The starting design was a helical minibinder of 65 residues, which laid its second and third helices against a HEAT repeat domain-containing protein from Actinomycetes. All structures and outcomes here were computed, and none was checked by experiment.

Target: MTPRKIRGPAERMRGYARVREARCPQTTADRLRELAGDEIVPVRLYTAHNFTAPPDVLLRLASDEEIHVRWAVLLNPAADEATLRSLAEWERATKADRPGWPPAFVRGLAVHHPGAPAALHAELLAERVCGCPRKCDTREVWQRRLARVRAAGWR

Starting binder: SIVEDLIEELKEIIKNSKDAKTAMDKFMKIIFAAYKNGKASNKEVIKLLDKLEEKVDELYEKEFE

Predicted complex (target, then binder):
């Protein structure tokens, strides 16, 4: 067993190639489904950031073991209602297991997510997870990210 | 700004951490503390997470060296 997971140059280059594929807006949905199961975190992370990722890929990655991948799904404007509800349920379910984590961080960021329909928006506001209207400034960020998705192949 | 201050701290975390997962976990805890304490807004948190994304390749390259 390699004690430090030291990889040779060829293995590092293959990993970088898969990361570049995961970032590419031209990568097919079937390929993104494969990359969503990749063994290394950066491949799954960049798949979660890919604005062309299909809904089933983002929903799968919303349950990824690595929290950073789940954050990338939240930050993806292409995440739909089902994905956002999955992230919200994950946050509600895990707060007892993670002392010191903000209890509503995911839901607070999801309030203005472009994939949140009016019903989800109202539910999240009723949970008081956002300081809207006075302390929310994420609308511009979400609008910009959504524009990239709508442009298709924004990369 | 809090974003600039924490970005400098991220550079030190990357420099001093044994692997990428440890560095990312530590930085995420710092972001969450700033958010919980009202020091960072939602917008600022998103900027910091975007910066972490920019560093992901660097973090994992360091791990493979």
């Amino acid at each position: 067993m390699t004690p430090r997971k030291i990889r040779g140059p060829a293995e590092r280059m293959r990993g970088y190639a898969r990361v570049r594929e995961a970032r590419c807006p031209q990568t097919t949905a079937d390929r993104l489904r494969e990359l969503a199961g990749d063994e290394i975190v950066p491949v799954r992370l960049y798949t979660a950031h890919n604005f062309t990722a299909p809904p089933d890929v983002l929903l799968r990655l919303a349950s990824d073991e690595e929290i950073h991948v789940r954050w990338a799904v939240l930050l993806n404007p292409a995440a739909d209602e089902a994905t956002l509800r999955s992230l919200a349920e994950w946050e509600r379910a895990t707060k007892a297991d993670r002392p010191g984590w903000p209890p509503a961080f995911v839901r607070g960021l999801a309030v203005h997510h472009p994939g949140a329909p009016a019903a989800l928006h109202a539910e999240l506001l009723a949970e008081r997870v956002c300081g809207c209207p006075r302390k929310c400034d994420t609308r511009e960020v979400w609008q910009r990210r959504l524009a990239r998705v709508r442009a298709a192949g924004w990369r | 700004s809090i974003v600039e201050d924490l970005i400098e701290e991220l550079k030190e975390i990357i420099k001093n951490s044994k692997d990428a997962k440890t560095a990312m976990d530590k930085f995420m805890k710092i972001i969450f503390a700033a958010y919980k304490n009202g020091k960072a807004s939602n917008k600022e948190v998103i900027k910091l997470l975007d910066k972490l994304e920019e560093k992901v390749d660097e973090l994992y390259e360091k791990e493979f060296e």

On helix 2, the binder's Met24, Met28, Phe32 and Tyr35 covered a ring-rich patch formed by the target's His68, Trp71, Trp101, Pro102 and Phe105. Helix 3 ran from the target's Leu109 and Val141, past Leu75, to Tyr46 and Pro42. Salt bridges tied the binder's Lys21, Lys43 and Asp50 to the target's Glu66, Glu140 and Arg145, respectively.

The first mutant combined Glu4Asp, Phe32Ala and Asp50Met, and the predicted outcome was an improvement in binding. Position 4, on helix 1, made no lasting contact in either form. Ala32 gave up the phenylalanine's packing on the target's Trp101, Pro102 and Phe105. Met50, on helix 3, traded the salt bridge for packing against the target's Leu75, Val141 and Arg145, and the binder shifted. The swaps could not be credited separately here, but all three entered the working design.

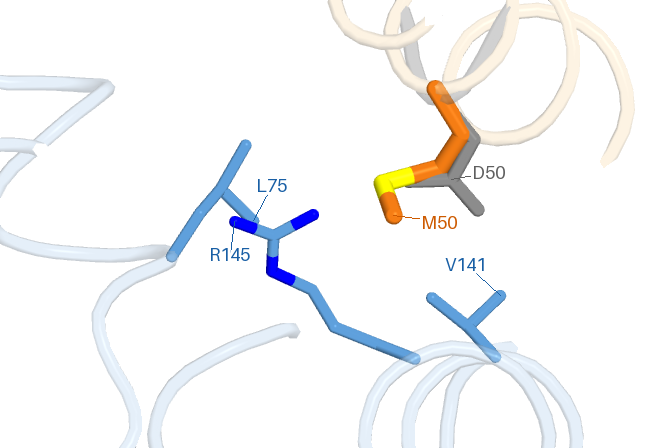
Asp50Met by the target's Leu75, Val141 and Arg145, with the old binder laid onto the new pose; old side chains are gray, new ones orange and target residues blue. Here and below, any dashes link polar atoms that lie close in one sampled model; the description keeps to bonds found in a majority of the models.

The Glu54Lys mutant was expected to bind less strongly. Glu54, on helix 3, had rested against the target's Arg148. Lysine put a positive charge near that arginine, so repulsion was a likely cause.

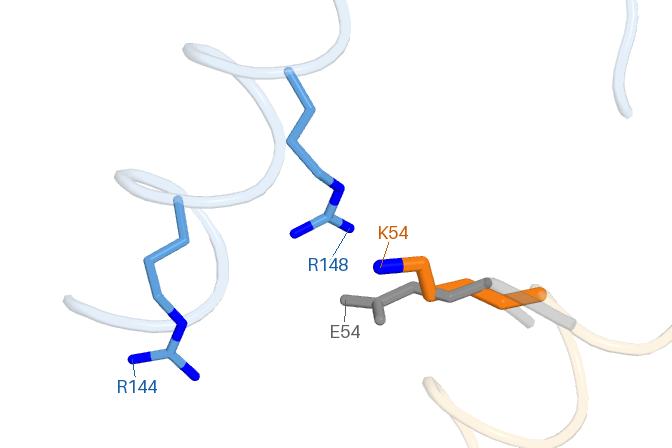
Glu54Lys with the target's Arg144 and Arg148.

With Glu53Ile, one position earlier, the binder was predicted to engage the target less tightly than the working design. Both side chains packed on the target's Leu75, so the contacts offered no clear explanation.

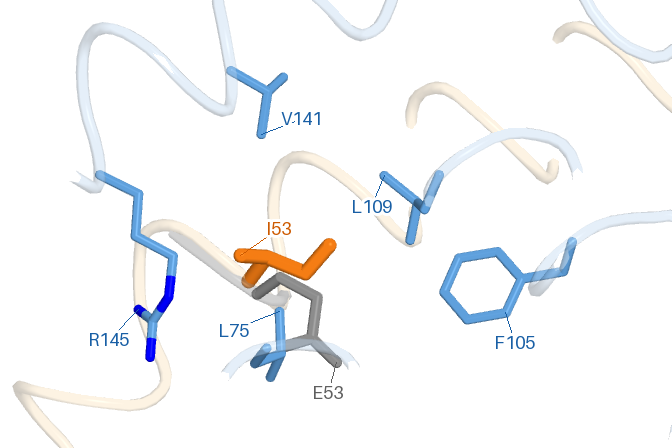
Glu53Ile near the target's Leu75, Phe105 and Arg145, with the old binder laid onto the new pose.

Met50Asp, which restored the original residue, made the modelled binding worse. Aspartate formed salt bridges with the target's Arg145 and Arg148 but lost Leu75 and Val141. The binder moved, and its Ile46 and Leu49 left the target's Phe105. This swap isolated position 50 and suggested that reaching the hydrophobic surface was worth more than pairing charges, which must compete with water.

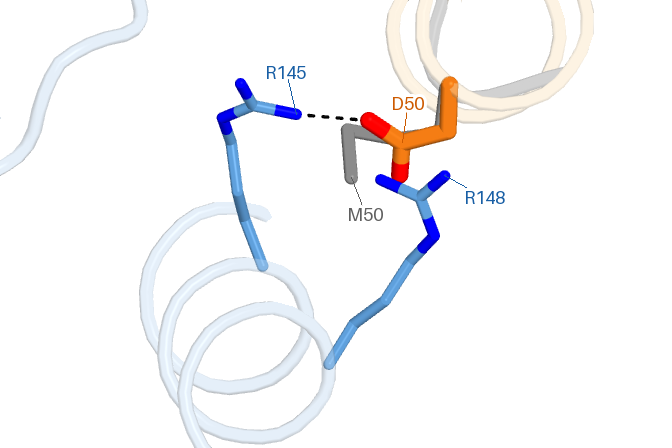
Met50Asp with the target's Arg145 and Arg148, the old binder laid onto the new pose.

Tyr60Phe brought essentially no change in predicted binding. Near the end of helix 3, the tyrosine had packed on the target's Pro42, Leu45 and Tyr46. Phenylalanine kept Tyr46 and exchanged the others for Val19, so the hydroxyl seemed dispensable. The working design kept its tyrosine.

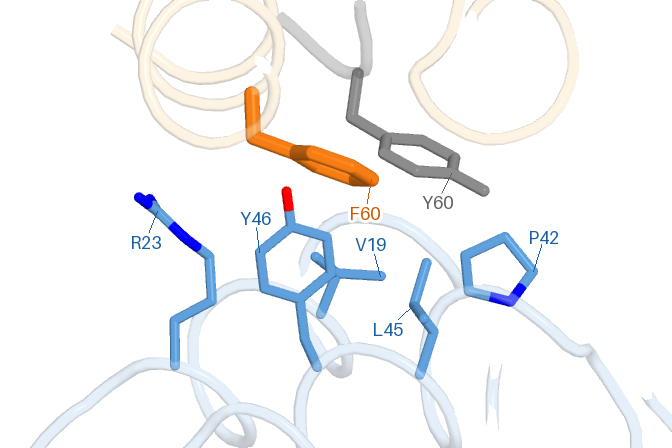
Tyr60Phe among the target's Val19, Pro42, Leu45 and Tyr46.

A mutant carrying Met28Phe, Tyr35Glu and Phe64Leu was expected to bind far less strongly. The old side chains had packed on the target's His68 and Trp71, on Pro102, and on Tyr16 and Val19, respectively. The mutant could not be placed reliably on the target, leaving no new contacts to interpret and no single swap to blame.

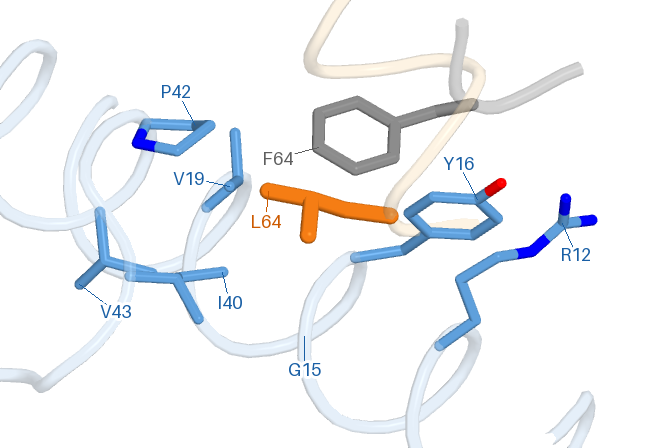
Phe64Leu near the target's Tyr16 and Val19, with the mutant laid onto the earlier design's pose.

The binder bearing Asp57Pro was predicted to hold the target about as tightly as the working design. Asp57, on helix 3, had formed a salt bridge with the target's Arg23 and a hydrogen bond with Tyr46, whereas proline simply packed on Tyr46. Proline also tends to strain helices, so the tolerance was hard to explain. The swap was not kept.

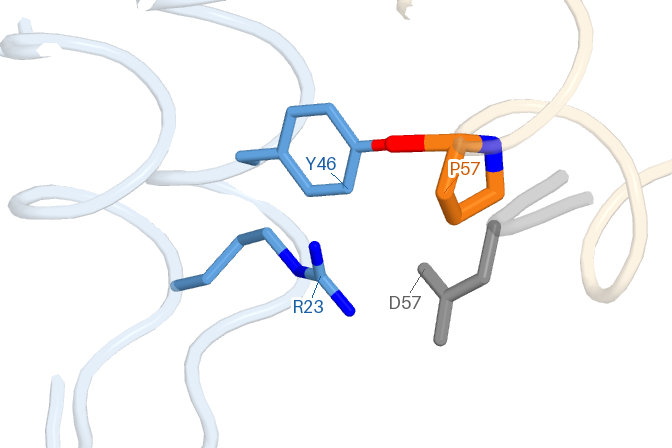
Asp57Pro with the target's Arg23 and Tyr46.

Together, Val45Ile, Tyr60Met and Phe64Tyr weakened the computed binding. On helix 3, position 45 went from the target's Pro102 and Phe105 to Trp101. Met60 held Tyr46 but let go of Pro42 and Leu45. Tyr64 gained a hydrogen bond to the backbone of the target's Tyr16 and touched Arg20 instead of Val19. Lost packing may have outweighed the new bond, though the effects could not be separated.

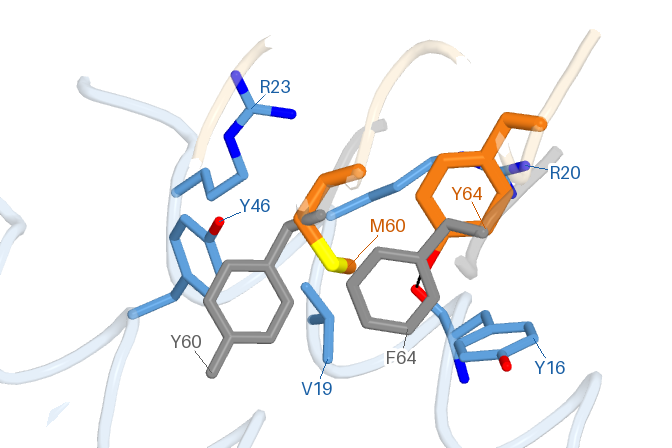
Phe64Tyr and Tyr60Met by the target's Tyr16, Arg20 and Tyr46, with the old binder laid onto the new pose.

For Ile46Leu, the predicted outcome was a large improvement. On helix 3, isoleucine had packed on the target's Phe105 and Val141, while leucine settled against Thr138, Val141 and Trp142. The pose shifted, bringing the binder's Met24 onto the target's Leu45 and its Tyr35 onto Phe105, although some other contacts were lost. Leucine is the same size as isoleucine but branches farther from the backbone, which probably fitted this spot better. This mutant became the working design.

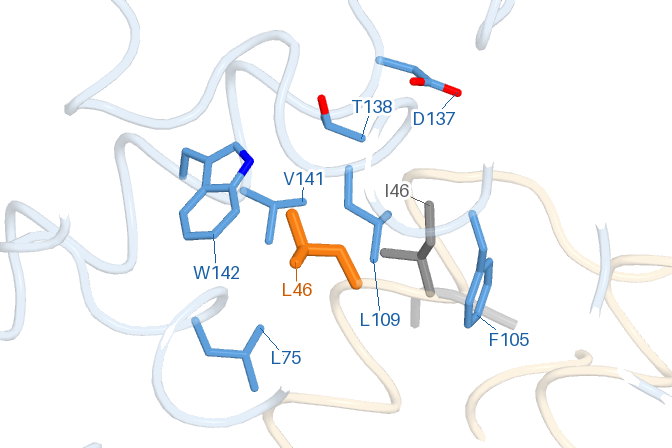
Ile46Leu among the target's Phe105, Thr138, Val141 and Trp142.

The mutant with Met24Gln, Leu49Phe and Met50Asp was expected to bind much more weakly. Gln24 only grazed the target's Leu45 and His68, where methionine had packed. Phe49, on helix 3, reached beyond the target's Leu75 to Trp71 and Phe105. Asp50 again paired with Arg145 and Arg148, giving up Leu75, Val141 and Trp142. That swap had already hurt alone, but the others may have contributed.

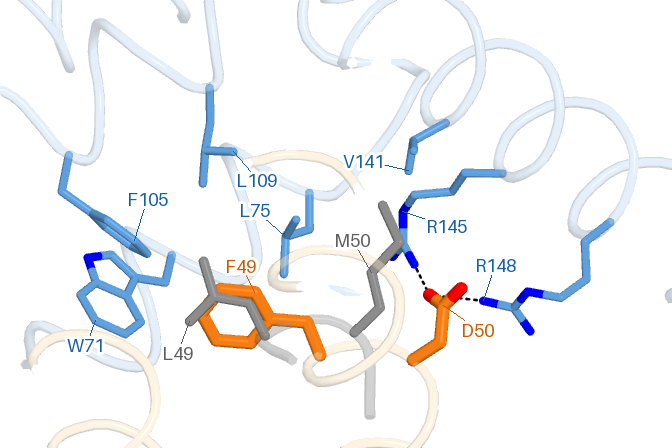
Met50Asp and Leu49Phe with the target's Trp71, Leu75, Phe105, Arg145 and Arg148.

With Asp57Glu, the modelled binder engaged less tightly than the working design. The longer side chain kept the charge and still packed on the target's Tyr46, with a backbone hydrogen bond intact. However, it lost the side-chain hydrogen bond to Tyr46 and the salt bridge to Arg23. Aspartate's shorter reach may have suited this pose, though proline had done without those bonds in the earlier one.

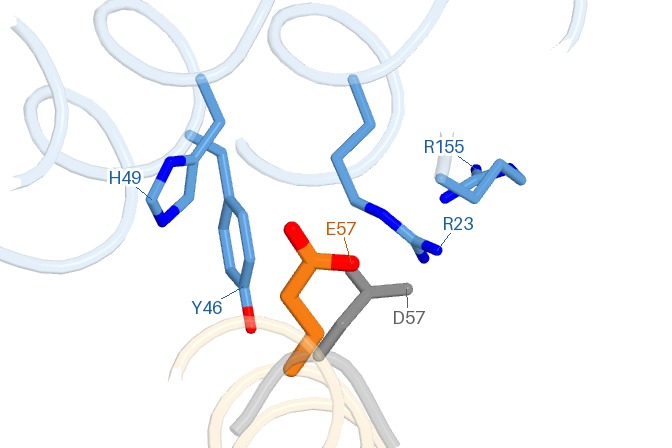
Asp57Glu near the target's Arg23, Tyr46 and His49.

Combining Leu49Phe, Glu63Gln and Phe64Leu made predicted binding far worse. Phe49 spread from the target's Leu75 onto Trp71, Phe105 and Leu109. At the end of helix 3, position 63 brushed the target's Tyr16 instead of Arg4, and Leu64 stayed on Tyr16. Crowding by the new ring or poorer coverage by Leu64 was possible, but the contacts did not settle it.

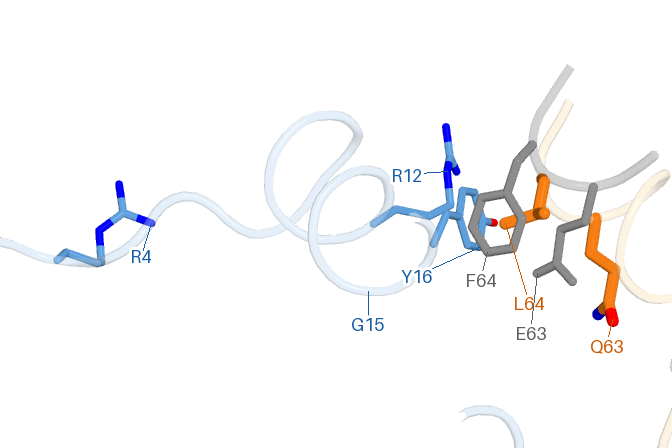
Phe64Leu and Glu63Gln near the target's Arg4 and Tyr16.

The computed outcome of Asp57Asn was a loss in binding. Asparagine, similar in shape but neutral, kept the packing and side-chain hydrogen bond with the target's Tyr46. It lost the backbone hydrogen bond and, like glutamate, the Arg23 salt bridge. That bridge might have mattered more since Leu46 shifted the pose, which would reconcile these results with the proline's.

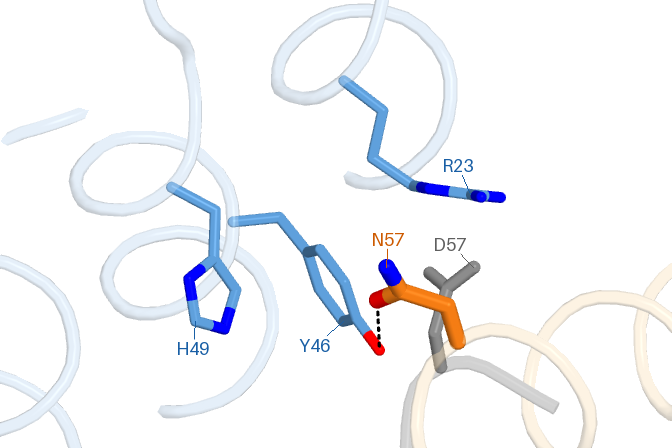
Asp57Asn beside the target's Arg23, Tyr46 and His49.

The mutant with Met28Phe alone was expected to bind less strongly. Methionine had touched the target's His68, Trp71 and Trp101, and phenylalanine lost Trp101. A flexible chain probably fitted among these rings better than another rigid ring could.

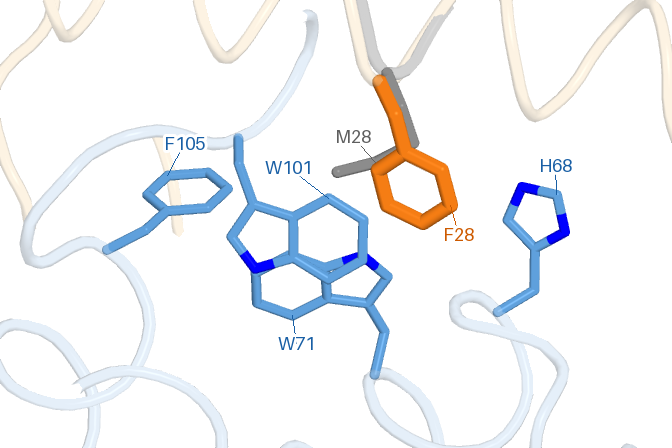
Met28Phe among the target's His68, Trp71, Trp101 and Phe105.

The binder bearing Ala32Met was predicted to engage about as tightly as the working design. Alanine by now touched the target's Trp101, and methionine added Pro102 and Phe105. The extra packing brought no evident benefit, so alanine stayed.

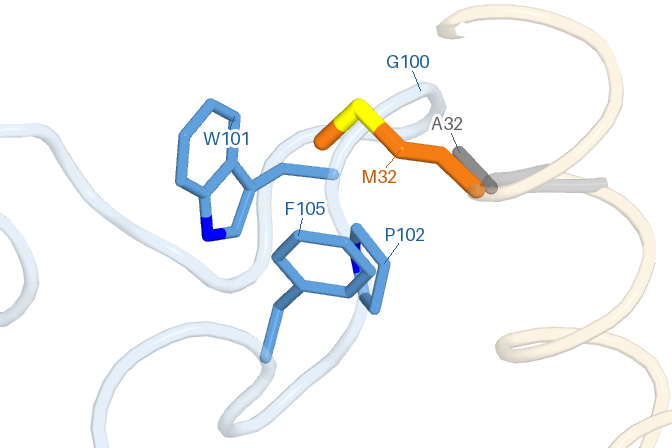
Ala32Met by the target's Trp101, Pro102 and Phe105.

Lys47Tyr, Met50Ala and Glu53Gln, all on helix 3, together made the modelled binding far worse. Position 47 moved from the target's Val141 to Arg144. Ala50 scarcely reached Leu75 and Val141, and lost Trp142 and Arg145. Gln53 packed on Leu75, giving up His49 and a salt bridge that glutamate had made with Arg145. Losing methionine's packing plausibly contributed, though these swaps were not tested singly.

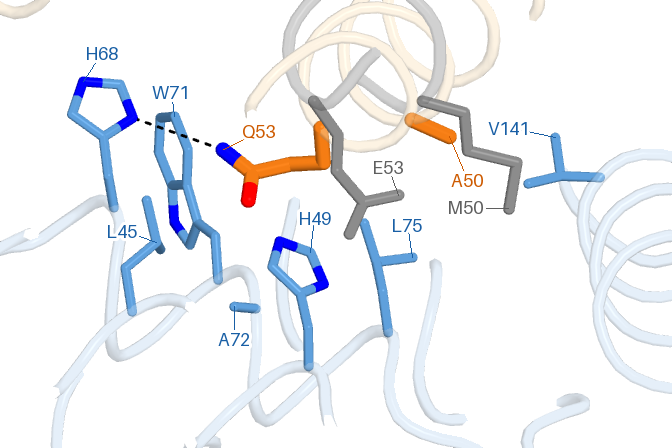
Glu53Gln and Met50Ala near the target's His49, Leu75 and Val141.

The best design overall carried Glu4Asp, Phe32Ala, Ile46Leu and Asp50Met. It was predicted to bind far better than the start, with a confidently modelled interface.

Final binder: SIVDDLIEELKEIIKNSKDAKTAMDKFMKIIAAAYKNGKASNKEVLKLLMKLEEKVDELYEKEFE

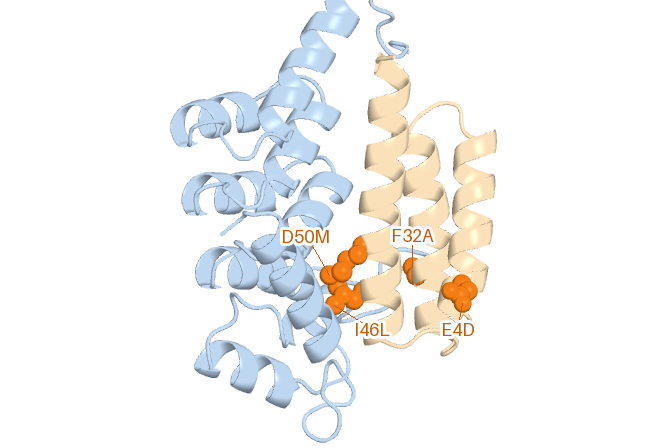
The final complex, with the target pale blue, the binder pale orange and side chains that differ from the start as orange spheres.

Against this target, the predictions favored well-fitted hydrophobic side chains on helix 3: leucine at binder position 46 and methionine at 50, covering the target's Leu75, Thr138, Val141 and Trp142. On helix 2, they favored a flexible methionine at 28 among the target's rings, while 32 accepted alanine or methionine. Either tyrosine or phenylalanine served at 60. Acidic residues suited 53, 54 and, in the final pose, 57, where aspartate reached the target's Arg23 and Tyr46.

The predictions argued against aspartate at 50 despite its salt bridges, lysine at 54 near the target's Arg148, isoleucine at 53, phenylalanine at 28, and glutamate or asparagine at 57. They also favored keeping the binder's Met24, Tyr35, Leu49 and Phe64, though less certainly, since those were changed only in combinations.